# Fitting a minibinder to a TRM112-like protein

Let's begin with a phenylalanine, whose aromatic ring sits on a helix of our target, the multifunctional methyltransferase subunit TRM112-like protein from Protostomia. Facing it is a minibinder of 66 residues. Nothing here has been measured at the bench: structures and binding effects alike come from a model.

The target: MKLLTHNMLTSNIIKGVTKGFPLKIVAKKVEVKEVDYNAAFIIKTLSRVDWPALHQAAIEVGHGEELPDELGEDFKENDTLLKKIHNALLQVEVIDGDLVCPESGRTFPISNGIPNMLLLEHEVGN

The starting binder: QSVIEFIEKQLSILDEDVSGNATKELLKEIKDIFIFAKKKYGGSPENKNIFKFYGPTIFKLIEILQ

Structure prediction before any mutation:
């Protein structure tokens, strides 16, 4: 699971959950896989990313020291920072671990890099 | 099954349109999630709501590639 994917996940489908974002990460196995750097793609992608959630996710998986608490106005011109963001968004992968709903505490396994969101029918808030 | 068919169409379009390593790696992750969800959907009646969970995430990731 890339951290970009984590940033797009919520648990709000769970019955009674309205604040199921971001999901907590309990990482058991984390890998770094090389992905070619593209500054324009990173800049475009960041317009759709919740920065506080990405920063917190990076901390939880042991890669938070590379990222600032806040994304400054000049980030597009800071190539060193963009490379750190590229590493966090696309190169860091959670292979095995757990995702935890911050409201309900409902736990979902990550296995072989894929979040498994198995819910019983009565757990879904239709 | 209209959600599955819609996603399959969007992934087919993206397979032809995306170039470069970063966009292809993201497309691969979207496909891996979709294949997993589709397999679980077809495997048990209890999993009929699985795309209510994965659908919004897949759509957000597809929008990044568009």
């Amino acid at each position: 699971m890339k951290l970009l994917t984590h940033n797009m996940l919520t648990s709000n489908i769970i019955k009674g959950v309205t604040k199921g974002f971001p999901l907590k990460i309990v990482a058991k196995k984390v890998e770094v896989k090389e992905v070619d750097y593209n500054a324009a793609f990173i800049i475009k992608t960041l317009s759709r990313v919740d920065w506080p959630a990405l920063h917190q996710a990076a901390i939880e998986v042991g890669h938070g020291e590379e990222l600032p608490d806040e994304l400054g106005e000049d980030f597009k011109e800071n190539d060193t920072l963009l490379k750190k963001i590229h590493n966090a968004l696309l190169q860091v992968e959670v292979i095995d671990g757990d995702l935890v709903c911050p409201e309900s505490g409902r736990t979902f396994p990550i296995s072989n890099g894929i979040p498994n969101m198995l819910l019983l029918e009565h757990e879904v808030g239709n | 099954q209209s959600v599955i068919e819609f996603i399959e169409k969007q992934l087919s379009i993206l397979d032809e349109d995306v170039s470069g390593n970063a966009t292809k790696e993201l497309l691969k992750e979207i496909k891996d999630i979709f294949i997993f969800a589709k397999k679980k959907y077809g495997g048990s009646p209890e999993n009929k709501n699985i795309f209510k969970f994965y659908g919004p995430t897949i759509f957000k990731l597809i929008e990044i590639l568009q």

That ring is the target's Phe41, and the binder's second and third helices both meet it. The site continues across the target's Leu4, Thr5 and Met8 to a loop that includes Ile114 through Leu119. We take one swap at a time and compare each variant with the incumbent, the best design so far.

## Y54K

We start in helix 3 with Y54K, and the variant is predicted to bind far worse. The binder's Tyr54 lies against the target's Met117 and hydrogen bonds to the backbone of Pro115 and Met117. With lysine there, the model cannot place the binder reliably. Presumably a flexible, charged chain is a poor substitute for a rigid ring that holds a hydroxyl against this loop. We keep tyrosine.

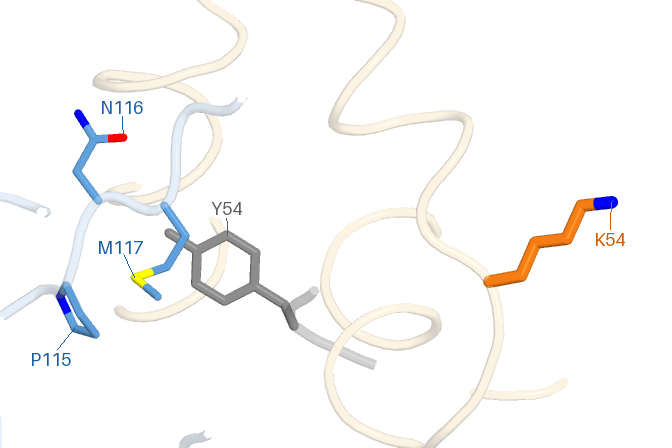
Y54K laid onto the earlier pose, with the old side chain gray, the new one orange, and the target's Pro115, Asn116 and Met117 blue. Throughout, dashed lines are the polar contacts of just the one model drawn; the description keeps to bonds found in a majority of the models.

## K48R

K48R, also in helix 3, is predicted to bind about as well as the incumbent. The binder's Lys48 forms a salt bridge with the target's Glu121, whereas arginine finds no lasting partner. That suggests the bridge is worth little, as is common near solvent. Lysine stays.

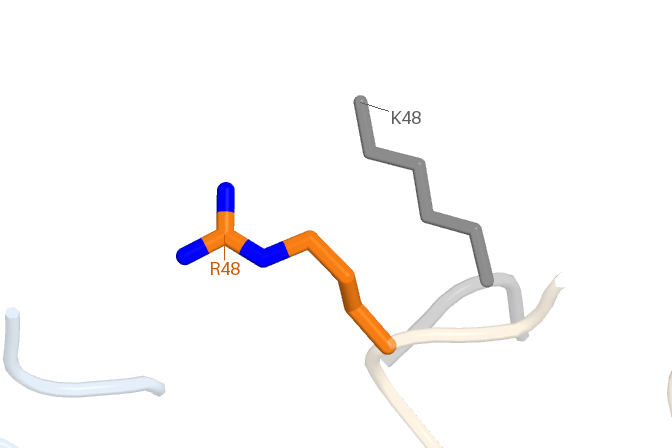
K48R, with the old binder laid onto the new pose and no target residue near enough to draw.

## L61A

With L61A, the design is predicted to bind far worse. Leu61, on binder helix 3, nestles against the target's Leu4, Thr5 and Met8, while alanine reaches only Met8. The binder's Ile64 and Leu65 also lose touch with the target's Leu4 and Phe41, respectively. New polar contacts to the target's Arg48 apparently cannot make up for the loosened hydrophobic cluster, and we retain leucine.

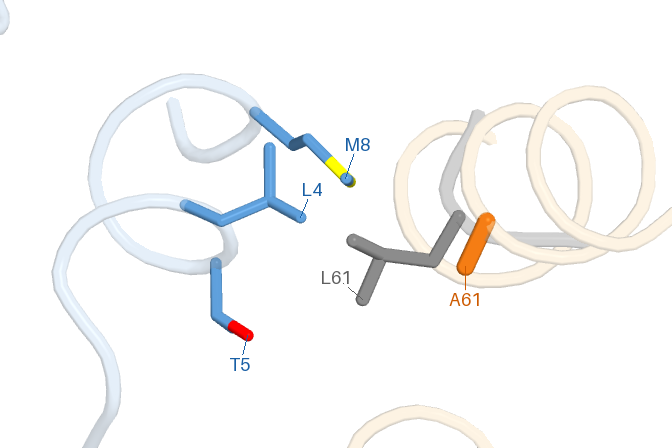
L61A beside the target's Leu4, Thr5 and Met8.

## I64A

One helical turn along, I64A is predicted to bind worse. The binder's Ile64 fits among the target's Leu4, Phe41, Thr45 and Arg48, with a backbone hydrogen bond to Lys44. Alanine only grazes this patch, so the likely cost is lost nonpolar burial. The incumbent stands.

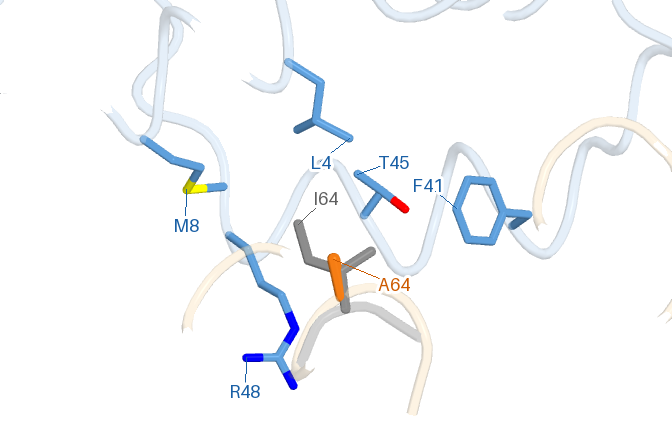
I64A among the target's Leu4, Met8, Phe41, Thr45 and Arg48.

## E63K

Now a charge reversal in helix 3, E63K, which leaves predicted binding about the same. The binder's Glu63 hardly reaches the target's Arg48, and lysine puts a positive charge near that arginine. You might expect a penalty, but water may screen such a loose pairing. We stay with glutamate.

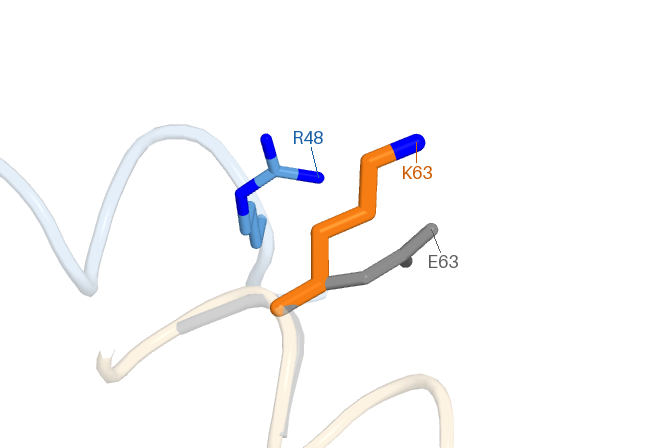
E63K near the target's Arg48.

## N49Y

N49Y makes no real difference to predicted binding. Asn49, early in binder helix 3, skims the target's Glu121 and Val124, and the larger tyrosine settles against them. Added contact, it seems, need not add affinity, and the swap is not carried forward.

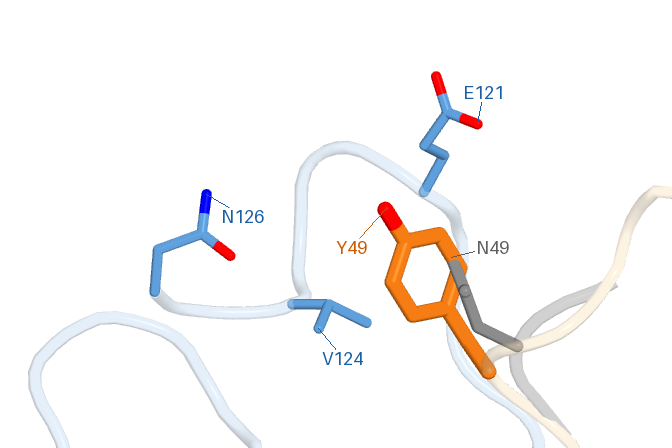
N49Y with the target's Glu121, Val124 and Asn126.

## T57M

The T57M variant is predicted to bind much like the incumbent. In the middle of binder helix 3, Thr57 touches the target's Met8 and Leu9 and hydrogen bonds to the Met8 backbone. Methionine gives up that bond but extends its reach to the target's Thr5. Perhaps the loss and the gain cancel. Threonine remains.

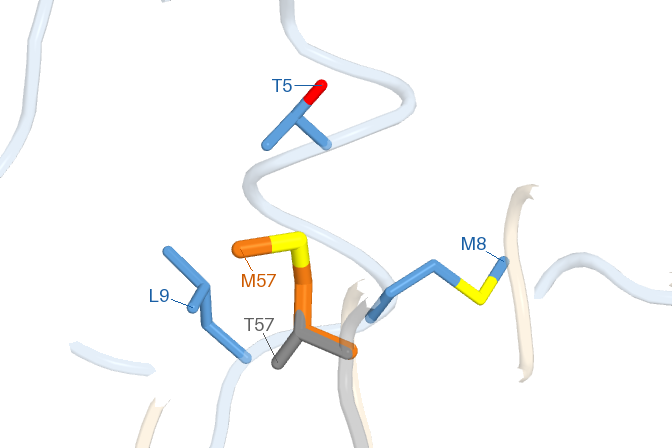
T57M against the target's Thr5, Met8 and Leu9.

## L26E

Over in helix 2, L26E is predicted to bind far worse. The binder's Leu26 rests on the target's Leu4. Glutamate keeps that contact and even adds a hydrogen bond to the target's Thr5, but other binder residues lose links to the target's Asp36, Phe41 and Leu4. The probable trouble is the price of stripping water from a carboxylate in oily surroundings. We keep leucine.

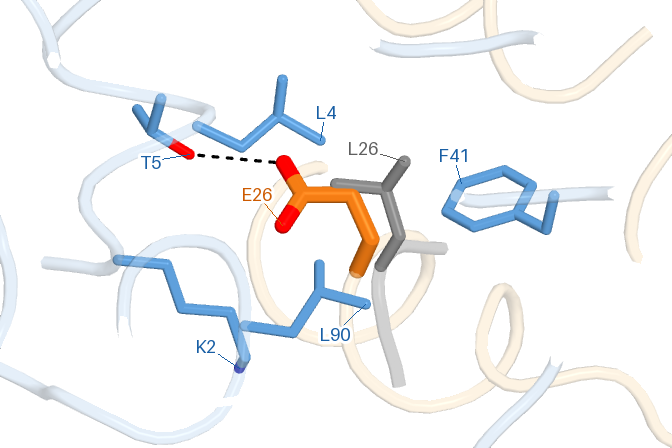
L26E amid the target's Lys2, Leu4, Thr5, Phe41 and Leu90.

## T23A

T23A, a turn earlier in helix 2, is predicted to bind better. Threonine and alanine both sit against the target's Phe41, so the contacts don't explain the gain. Alanine does favor helices more than threonine, and it brings no hydroxyl toward the ring; either might help. This variant becomes the incumbent.

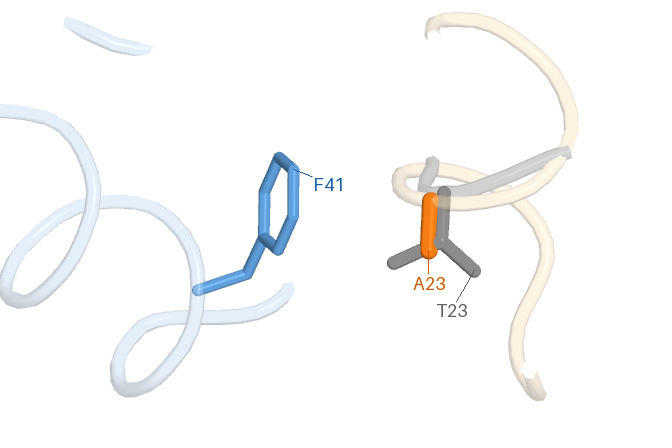
T23A next to the target's Phe41.

## I64R

On that background, I64R is predicted to bind far worse. Arginine gives up isoleucine's contacts with the target's Leu4, Phe41 and Thr45 and lies along Met8 and Arg48. It hydrogen bonds to the backbone of the target's Arg48, but also brings like charges together. Taken with the alanine result, this suggests that binder position 64 needs nonpolar bulk. Isoleucine stays.

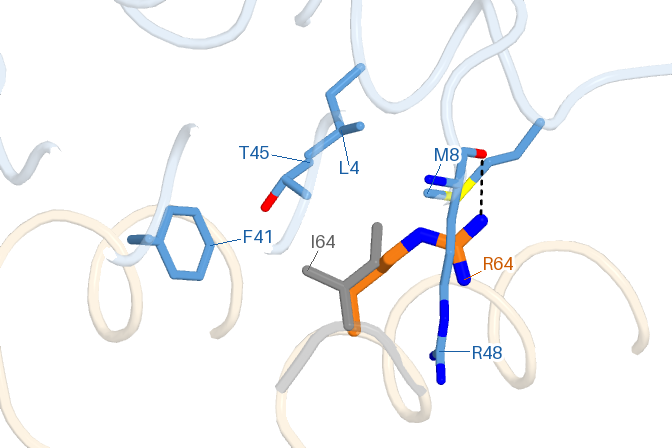
I64R with the target's Leu4, Met8, Phe41, Thr45 and Arg48.

## F36A

Make the helix 2 swap F36A, and the design is predicted to bind far worse. The binder's Phe36 leans on the target's Ile114 and Asn116, and without the ring the model settles on no trustworthy arrangement. We can't read new contacts from that, but the ring plausibly anchors the binder to this loop. We leave it in place.

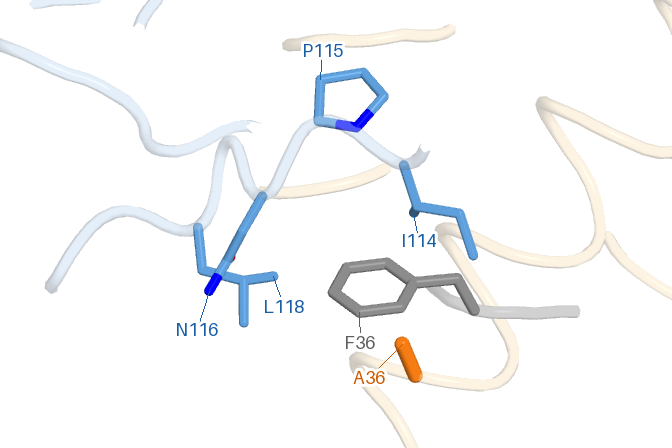
F36A by the target's Ile114, Pro115, Asn116 and Leu118.

## N21D

Predicted binding is essentially unchanged by N21D. Asn21, near the start of binder helix 2, touches the target's Asp36 and hydrogen bonds to its backbone. Aspartate does the same and also reaches the target's Val35, while the binder's Glu25 gains salt bridges to the target's Lys2 and Lys33. Repulsion between the neighboring aspartates may offset those gains. The incumbent holds.

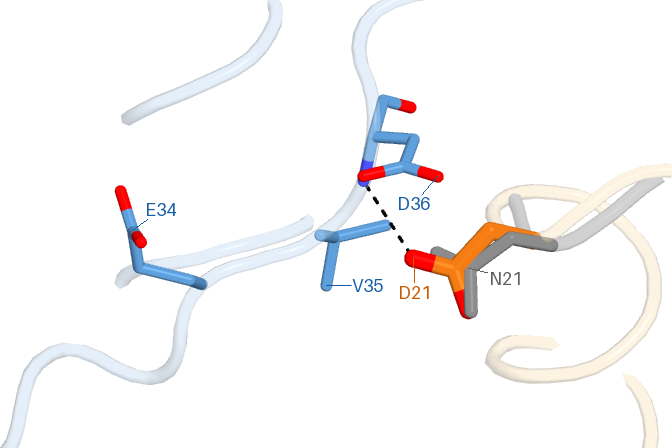
N21D alongside the target's Glu34, Val35 and Asp36.

## L65Q

At the end of helix 3, L65Q gives a variant predicted to bind far worse. The binder's Leu65 presses against the target's Phe41. Glutamine only brushes Phe41 and Lys44, and the binder's Ile64 slips off the ring too. A polar amide is probably poor cover for this aromatic surface, and leucine is retained.

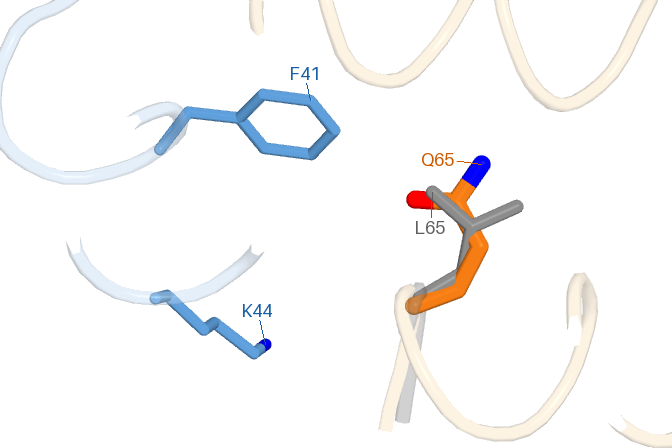
L65Q near the target's Phe41 and Lys44.

## F53I

F53I, in helix 3, is predicted to bind better. In the incumbent, the binder's Phe53 spreads across the target's Thr10, Ser11, Ile13, Met117 and Leu119. Isoleucine keeps just the hydrophobic partners, Ile13, Met117 and Leu119, and far away the binder's Gln66 gains a backbone hydrogen bond to the target's Lys44. One reading is that the smaller side chain lets the helix seat more comfortably. This is our new incumbent, carrying T23A as well.

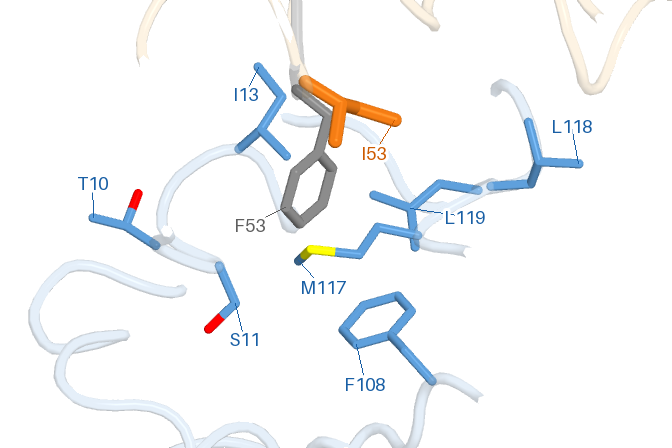
F53I among target residues including Thr10, Ser11, Ile13, Met117 and Leu119.

## I50S

With I50S, predicted binding stays roughly level. Ile50, on binder helix 3, contacts the target's Leu118, which serine scarcely reaches. The binder's Phe36 and Ile53 now meet Leu118 instead, which may cover the loss. We keep Ile50.

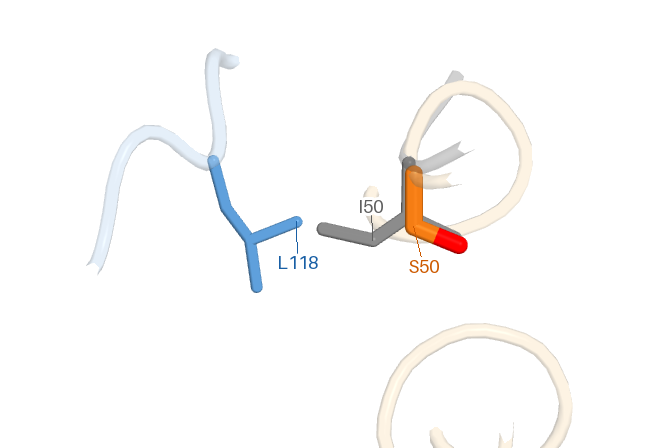
I50S beside the target's Leu118.

## F36A alongside Ile53

Applied to the current incumbent, F36A is predicted to bind worse. Where the binder's ring lies against the target's Ile114 and Asn116, alanine keeps only a glancing touch on Ile114. The drop is less severe than before, but both backgrounds point to a need for the ring's reach. Phenylalanine stays.

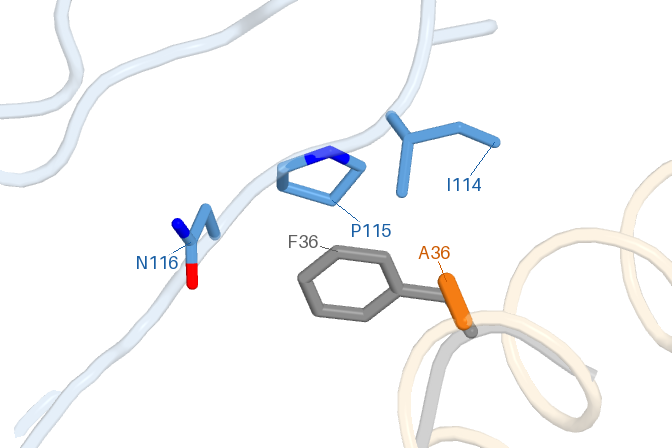
F36A in the Ile53 background, with the target's Ile114, Pro115 and Asn116.

## T23A and F53I together

The best design overall carries T23A and F53I. It is predicted to bind better than the starting binder, and its interface is modelled with confidence.

Its sequence: QSVIEFIEKQLSILDEDVSGNAAKELLKEIKDIFIFAKKKYGGSPENKNIFKIYGPTIFKLIEILQ

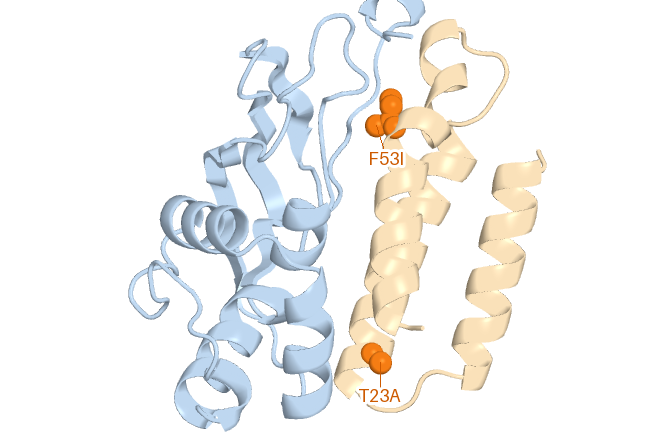
The whole final complex, with the target pale blue, the binder pale orange, and the side chains changed by T23A and F53I as orange spheres.

So what does this target want from a binder? Around its Leu4, Met8 and Phe41, the predictions favor substantial hydrophobic side chains: the binder's Leu26, Leu61, Ile64 and Leu65, with a small alanine at position 23. Along the target's loop, they favor the binder's aromatic Phe36, its Tyr54 for hydrogen bonding to the backbone, and isoleucine over phenylalanine at position 53.

They argue against trimming binder positions 36, 61 or 64 to alanine, and against glutamate at 26, lysine at 54, arginine at 64 or glutamine at 65. The swaps tried at binder positions 21, 48, 49, 50, 57 and 63 change little. Above all, the predictions favor a well-fitted nonpolar core, even where a charged replacement offers a new hydrogen bond.